A helical minibinder for a Psychromonas ferredoxin-type protein

The surface that the binder covers is built largely from loops. It offers a leucine, a proline and an isoleucine, a stretch of small residues with accessible backbone, and several charged side chains. It belongs to a 2Fe-2S ferredoxin-type domain-containing protein from Psychromonas, and the binder, 87 residues long, meets it with its second and third helices.

Target: MLFSSSKATPLKEASVEFTDSQKTETWSDSDGSLLDFSEHQNIPALSSCRGGHCGACAVQLLEGEVIYEPQPTAEVGGREVLLCCAKPVTAHIKLKI

Starting binder: LSILELMKKEIDELFKKILNNTKSGTNRKALAFAYKRYKDALKEKDPKRAYRILKQLAAFVEGNKSSMGAYIYEQFKKVAKKYKRLL

Predicted structure:
């Protein structure tokens, strides 16, 4: 089950694997959202609104769980996450990008 | 050509138009990578993953309607909707 409750807090660090880009990097809570982090790691993630209402940053979450800060309004499919609002809450995250 | 093959050709043509109307280097790289991921999903016979990527592209085009024009957005929405109905 994807974890999107506001009661959980993001971890201080998490391992993020970008499977299609074949990169694994350590996210820290100072990196911001998974979208900000992906861009810093030169993962060419698609985005538009950057606020959770358009869906352009939706990516399949293959492993792990995230929390949303802020809570998005766009609907995504099962096992998809909006990178622009997402932060890890498990030690390992695997993203299909 | 099957219906799916004709739709793949339509999507290829629309993507070329989207890319031609996108000037930001960052956005062009993101679009190119998204399109590669779409083609990979097709090669791997994963139409649901291909559709998820088409939804991302549609959302991007919608957010950039002023620079791309409404016709590209409407065309892409129609094709993505047709694709969803065919699996």
């Amino acid at each position: 089950m994807l974890f999107s409750s506001s009661k959980a807090t993001p971890l201080k660090e998490a391992s993020v694997e970008f499977t299609d880009s074949q990169k694994t990097e350590t996210w820290s809570d100072s990196d911001g959202s998974l979208l900000d982090f992906s861009e810093h790691q030169n993962i060419p993630a698609l985005s538009s609104c950057r606020g959770g209402h358009c869906g352009a940053c939706a990516v399949q979450l293959l492993e792990g769980e995230v929390i949303y800060e802020p809570q998005p309004t766009a609907e995504v499919g099962g096992r998809e996450v909006l990178l622009c609002c997402a932060k890890p809450v498990t030690a390992h995250i695997k993203l299909k990008i | 050509l099957s219906i799916l093959e004709l739709m793949k050709k339509e999507i290829d043509e629309l993507f070329k138009k989207i890319l031609n109307n996108t000037k930001s280097g960052t956005n062009r790289k993101a679009l190119a990578f998204a399109y590669k991921r779409y083609k990979d999903a097709l090669k791997e016979k994963d139409p649901k993953r291909a559709y998820r990527i088409l939804k991302q592209l549609a959302a991007f085009v919608e957010g950039n309607k002023s620079s791309m024009g409404a016709y590209i957005y409407e065309q892409f929405k129609k094709v993505a909707k047709k694709y969803k109905r065919l699996l």

All structures and binding outcomes here are computed by a model, not measured. At the outset, the binder's Ala30, Leu31 and Phe60 gather around target Leu46, its Phe33 lies against target Pro44 and Ile97, and its Gln56 hydrogen-bonds to the target backbone. Each design is made from, and compared with, the working design, meaning the best one so far.

1. Scoring F33L suggests poorer binding to the target. Binder Phe33, on helix 2, spans target Pro44 and Ile97, and with leucine there the binder cannot be placed reliably. The smaller, branched side chain probably cannot cover what the flat ring does. The starting sequence remains the working design.

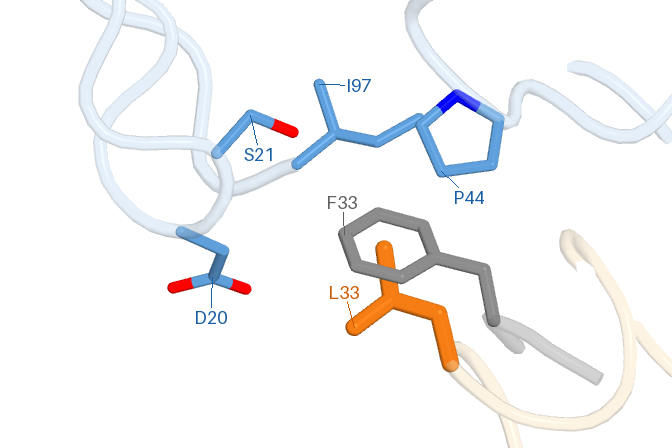
F33L near target Asp20, Pro44 and Ile97, with the old side chain gray, the new one orange and target residues blue. Each close-up shows one of several predicted models, with close polar atoms joined by dashes; only those that persist from model to model count as bonds in the text.

2. With K48E, the predicted association seems to improve. Neither lysine nor glutamate at this helix 3 position keeps a contact with the target, so contacts do not explain the gain. Relief of repulsion within a lysine-rich binder is one possibility. The change is carried forward.

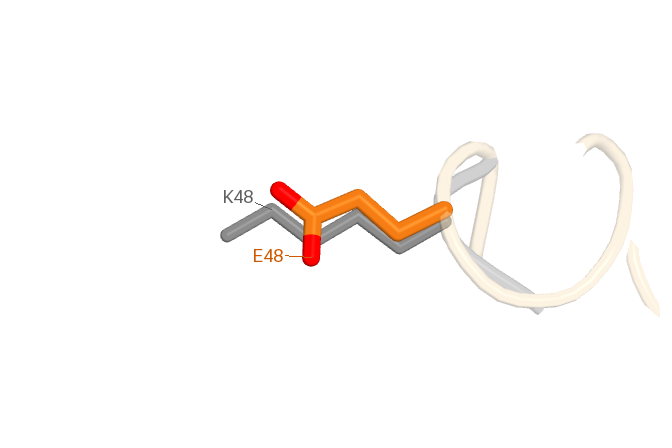
K48E, with no target residue near enough to draw.

3. T26K/R52Q/K55R is flagged for higher predicted affinity. On helix 2, Lys26 forms a salt bridge with target Glu39 where threonine had no lasting contact, although it also approaches the like charge of target Arg50. On helix 3, Gln52 keeps the hydrogen bond to target Gln60 but gives up the salt bridge to target Glu80. Arg55 takes over that bridge and bonds to the backbone of target Glu75, whereas lysine only grazed the surface. The added charge pairing plausibly helps, though no single change can be credited. All three are kept.

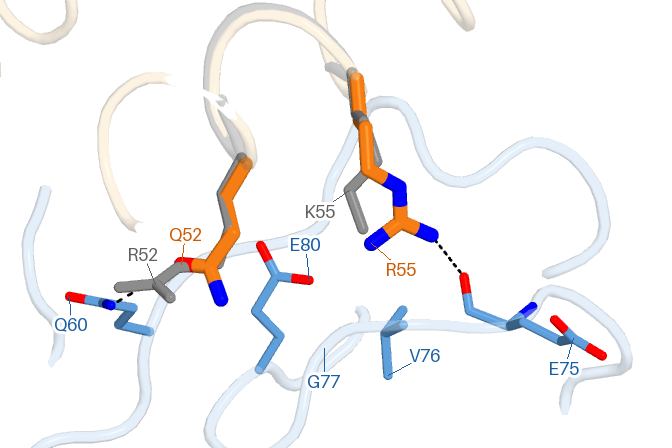
R52Q/K55R beside target Gln60, Glu75 and Glu80.

4. Swapped into the working design, R49E/K77M leaves predicted binding about the same. On helix 3, Glu49 replaces arginine's repulsion from target Lys96 with a salt bridge, but sits near the negative charge of target Asp20, so the effects may cancel. Binder position 77, on helix 4, has no steady partner before or after. Neither change is kept.

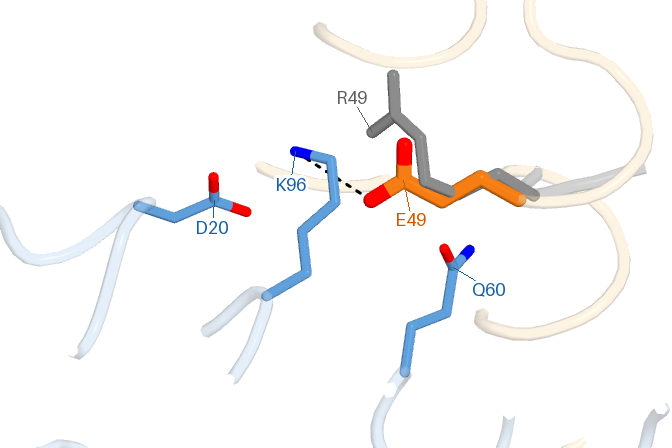
R49E among target Asp20, Gln60 and Lys96.

5. Scoring F33L/Q56W suggests much poorer binding, and no dependable complex emerges. Besides losing the Phe33 ring, the binder loses the helix 3 amide that bonds to the backbone of target Ala56 and Ala58. The drop exceeds that of F33L alone, on an earlier background, hinting that tryptophan is too bulky so close to the target's main chain. The pair is discarded.

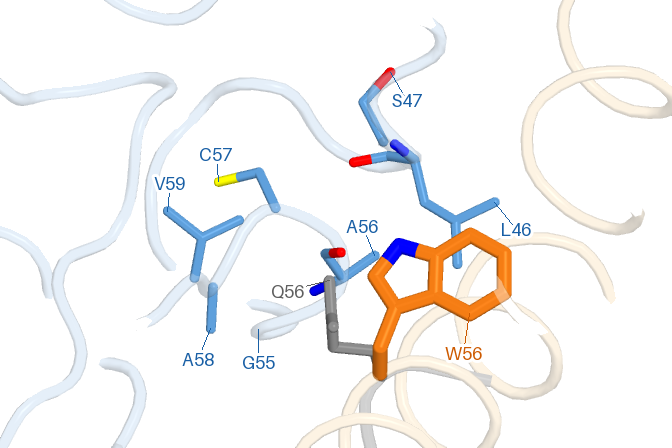
Q56W, laid onto the earlier design's pose, near target Leu46, Ala56 and Ala58.

6. With Q56E/L57A/F60M, the modelled association seems to deteriorate sharply, and the binder's placement becomes uncertain. Charged glutamate cannot donate hydrogen bonds to the target backbone as Gln56 can. Meanwhile, target Leu46 loses the ring of binder Phe60 and the light touch of binder Leu57. Any of these losses could matter, and the working design stands.

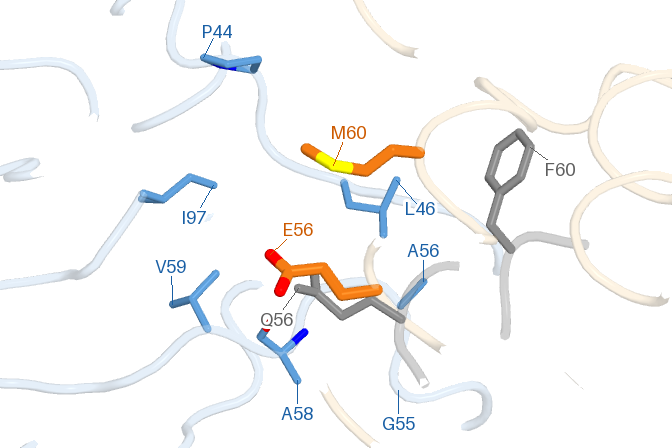
Q56E/F60M near target Leu46, Ala56 and Ala58.

7. K26R/R49K/F60Y is flagged for lower predicted affinity. Binder Arg26 still pairs with target Glu39 but no longer rests against it. Binder Lys49 gains a salt bridge to target Asp20 while leaving target Gln60, which also loses its hydrogen bond from binder Gln52. Binder Tyr60 stays on target Leu46. Small losses of fit may outweigh the new bridge, and the changes are dropped.

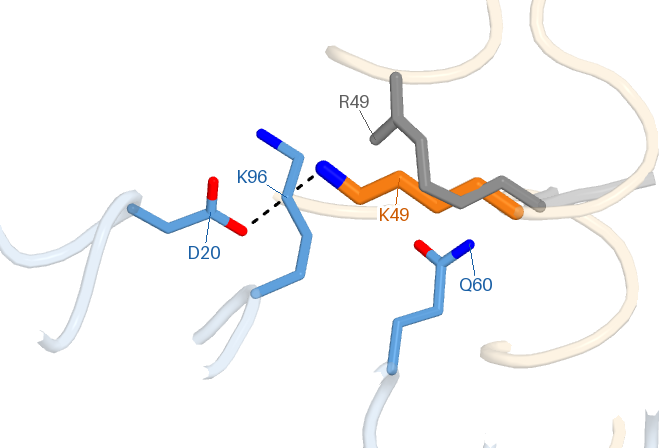
R49K among target Asp20, Gln60 and Lys96.

8. Introduced into the working design, A32I/Q52N boosts predicted binding. Binder position 32, on helix 2, has no steady target contact with either side chain. The shorter Asn52 stays against target Glu80 but releases target Gln60. Nearby, binder Gln56 gains a hydrogen bond to target Glu80 and binder Ala59 reaches target Cys54, while binder Arg37 trades its polar bonds for packing against target Asp20. The interface may be settling differently, through either change. Both are adopted.

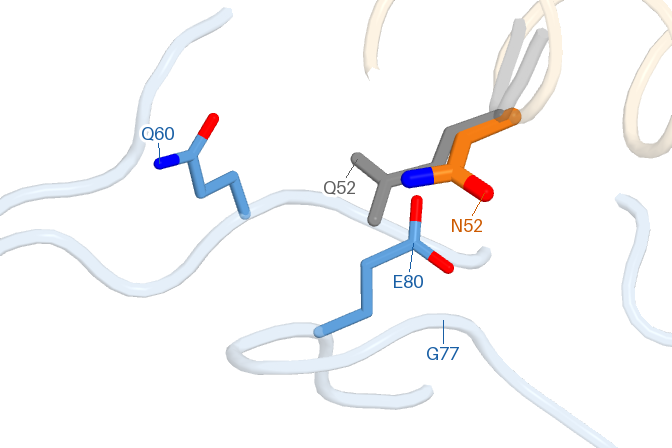
Q52N beside target Gln60, Gly77 and Glu80.

9. Scoring Q56R suggests poorer binding. Arginine keeps the backbone bond to target Ala58 and forms a salt bridge with target Glu80, but no longer packs against target Ala56, and binder Ala59 parts from target Cys54. Glutamine's close fit appears to be worth more than an added charge pair, so it stays.

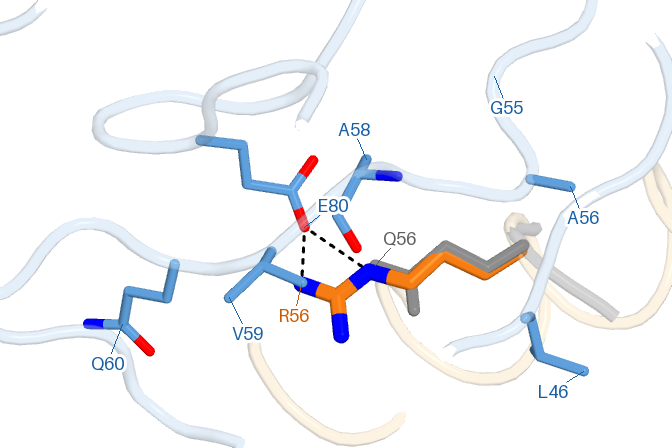
Q56R near target Ala56, Ala58 and Glu80.

10. With A30I/R37H, the computed association seems to deteriorate greatly, leaving no trustworthy arrangement of the two proteins. Binder Ala30 sits directly against target Leu46, where isoleucine may not fit, and histidine may fall short of target Asp20 and Ile97, which binder Arg37 reaches. The two helix 2 changes cannot be separated, and neither is kept.

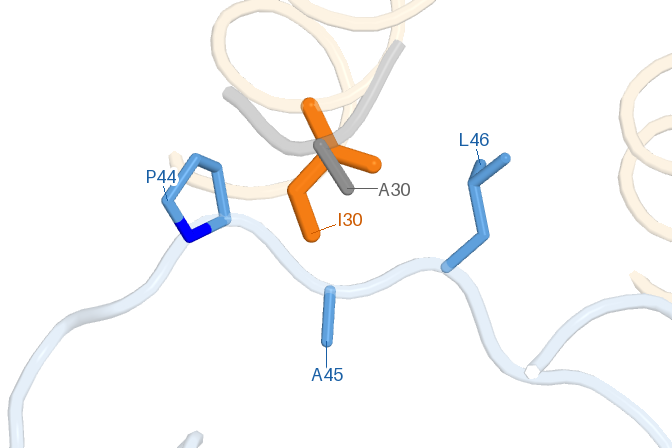
A30I facing target Pro44, Ala45 and Leu46.

11. R37G/R55I is flagged for a large fall in predicted affinity. Binder position 37 loses its hold on target Asp20 and Ile97, and position 55 loses both target Val76 and the salt bridge to target Glu80. Binder Gln56 also lets go of Glu80. Removing a long side chain from each helix probably loosens both, and glycine may also weaken helix 2. The arginines remain.

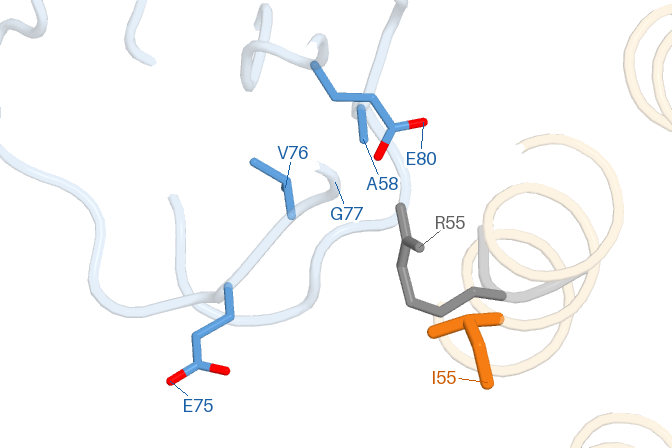
R55I near target Glu75, Val76 and Glu80.

12. Swapped into the working design, K26R/R49E does not appreciably alter predicted binding. Binder Arg26 preserves the bridge to target Glu39. Binder Glu49 leaves target Lys96 and bonds to target Gln60, but approaches the like charge of target Glu80. This looks like another even exchange on a surface of mixed charge, and it is not adopted.

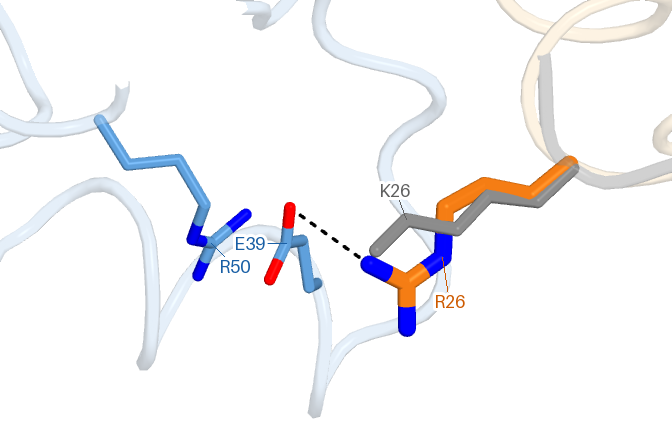
K26R beside target Glu39 and Arg50.

13. Scoring A30V/A34S suggests poorer binding. Binder Val30 touches target Pro44 as well as Leu46, but the polar Ser34 only brushes Leu46, against which alanine had packed. Binder Leu31 loses that leucine too. The likely cost is a looser nonpolar enclosure around it, and both alanines are retained.

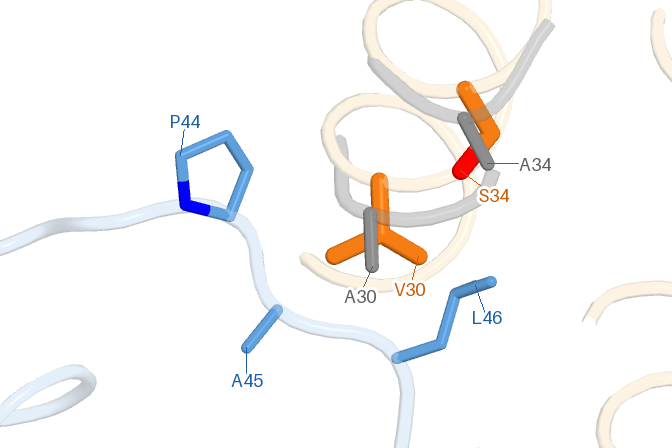
A30V/A34S facing target Pro44, Ala45 and Leu46.

14. With M68E, the predicted association seems to deteriorate. Neither side chain at this helix 3 position steadily touches the target, so any effect is presumably indirect. Along the same helix, Gln56 exchanges its bond to target Glu80 for one to the backbone of target Ala56, Leu57 leaves target Leu46, and Ala59 leaves target Gly55. Methionine may help to seat the helix, and it stays.

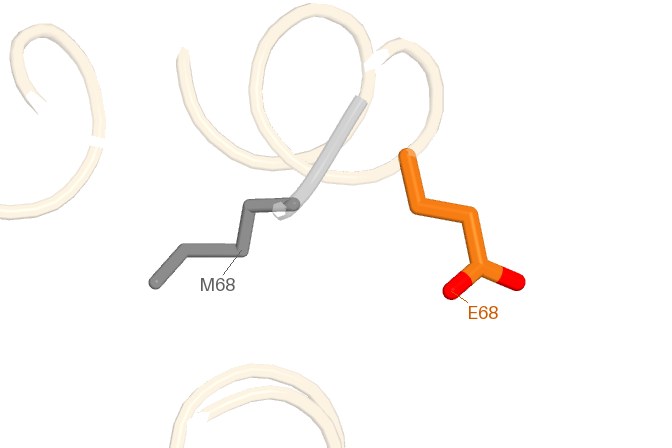
M68E, with the old binder laid onto the new pose and no target residue near enough to draw.

15. K26T/R37Y/L57P is flagged for much lower predicted affinity, and no reliable binding mode is found. The changes replace binder side chains that meet target Glu39, Asp20, Ile97 and Leu46. Proline, which lacks a backbone amide hydrogen, may also disrupt helix 3, although its share of the loss is unknown. All three are discarded.

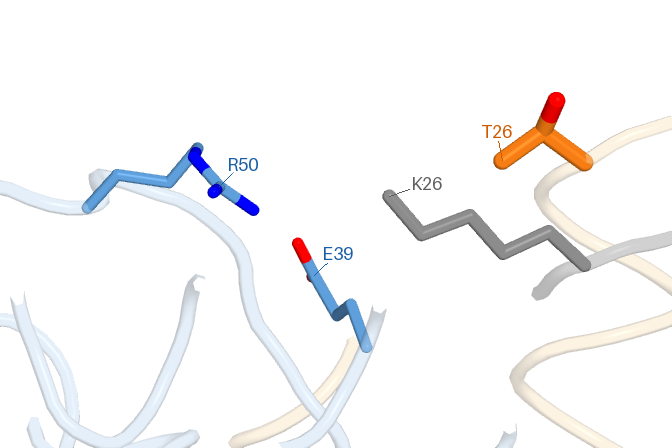
K26T, laid onto the earlier design's pose, beside target Glu39 and Arg50.

16. Placed in the working design, K29A/F33A/Q56R severely impairs predicted binding. Binder position 29 only skims target Pro44 either way. Binder Ala33 still meets Pro44 but cannot reach target Asp20 or Ile97, and Arg56 repeats its earlier contacts. Because Q56R alone costs less, the helix 2 changes appear to add to the loss, most plausibly through the missing ring. None is kept.

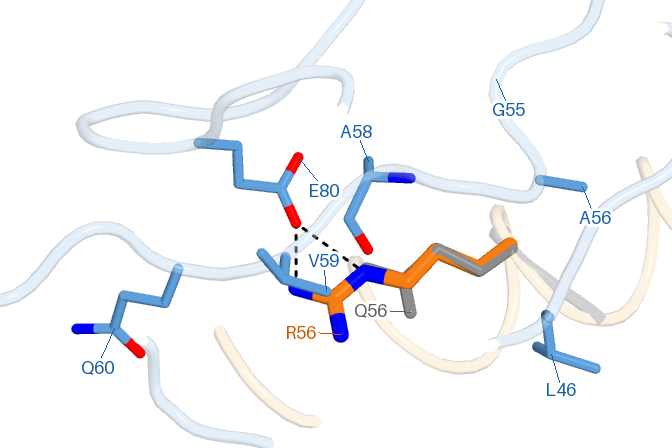
Q56R with target Leu46, Ala56, Ala58 and Glu80.

17. Scoring A59F/F60Y suggests far poorer binding. Binder Phe59 remains on target Gly55 and Ala56 but loses target Cys54, while binder Tyr60 still meets target Leu46. Farther off, packing against target Glu39 and Val76 is lost. A ring in place of a methyl group may prop helix 3 away from the loop, although tyrosine's hydroxyl could also contribute. The working design is unchanged.

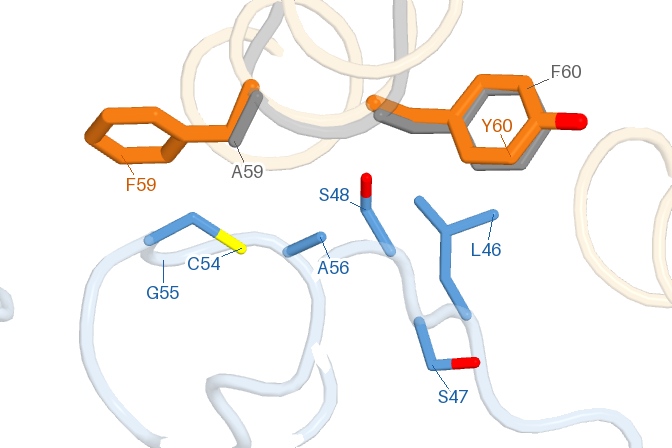
A59F/F60Y against target Leu46, Cys54, Gly55 and Ala56.

18. With R49K/N52H, the modelled association seems to deteriorate steeply. Binder Lys49 adds a bridge to target Asp20, and His52 spreads from target Glu80 onto Ala58, Val59 and Gln60, forming new hydrogen bonds. These local gains do not explain the result. Packing is lost at target Glu39, Leu46 and Val76, so they may come at the expense of the wider fit. The pair is set aside.

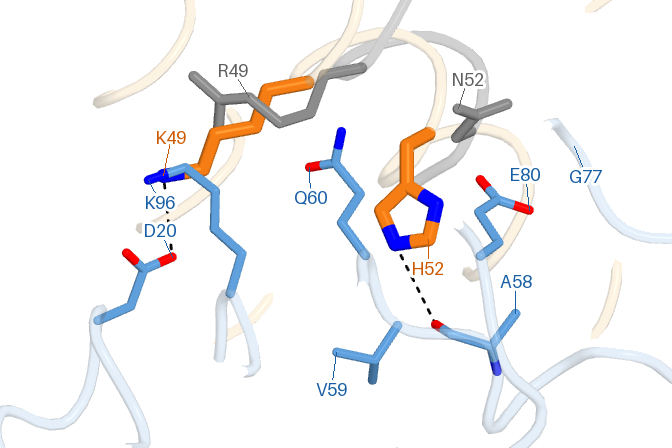
R49K/N52H among target Asp20, Ala58, Gln60, Glu80 and Lys96.

19. K29D/A30L/A34R is flagged for a large drop in predicted affinity, and the binder's position cannot be established. Binder Lys29 has little contact to lose, but Ala30 and Ala34 both lie against target Leu46, where two long side chains probably crowd the interface. The changes are not carried forward.

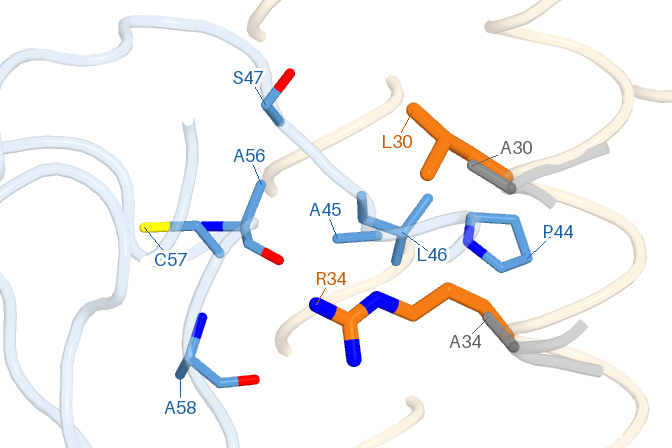
A30L/A34R, laid onto the earlier design's pose, near target Pro44, Leu46 and Ala56.

The best design overall is design 8, which carries T26K/A32I/K48E/R52N/K55R relative to the start. It is predicted to bind far better than the starting binder, with a confidently modelled interface.

Final binder: LSILELMKKEIDELFKKILNNTKSGKNRKALIFAYKRYKDALKEKDPERAYNILRQLAAFVEGNKSSMGAYIYEQFKKVAKKYKRLL

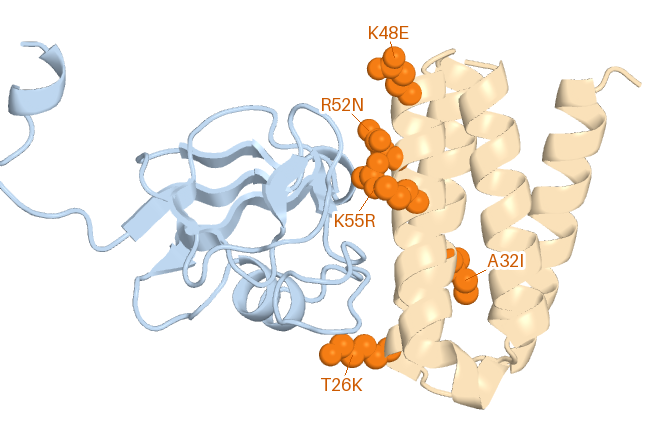
The final complex, with the target pale blue, the binder pale orange and side chains that differ from the start as orange spheres.

The predictions favor a close nonpolar enclosure for target Leu46, made of the binder's small Ala30 and Ala34 and its larger Leu31, Leu57 and Phe60. They also favor an aromatic ring at binder position 33 across target Pro44 and Ile97, glutamine at 56 to bond with the backbone of target Ala58 and with target Glu80, and alanine at 59 against the target loop from Cys54 to Ala56.

Around this center, the favored binder pairs Lys26 with target Glu39 and Arg55 with target Glu80, lays Arg37 along target Asp20 and Ile97, and has a short amide at 52. Many of these preferences rest on changes made together. Binder position 49 appears to tolerate either charge, while Glu48 and Met68 are preferred despite having no steady target contact. The predictions argue against added bulk at binder positions 30, 34, 56 and 59, a smaller side chain at 33, and probably glycine or proline within the contact helices. They also discourage buying new salt bridges or hydrogen bonds at the price of existing packing.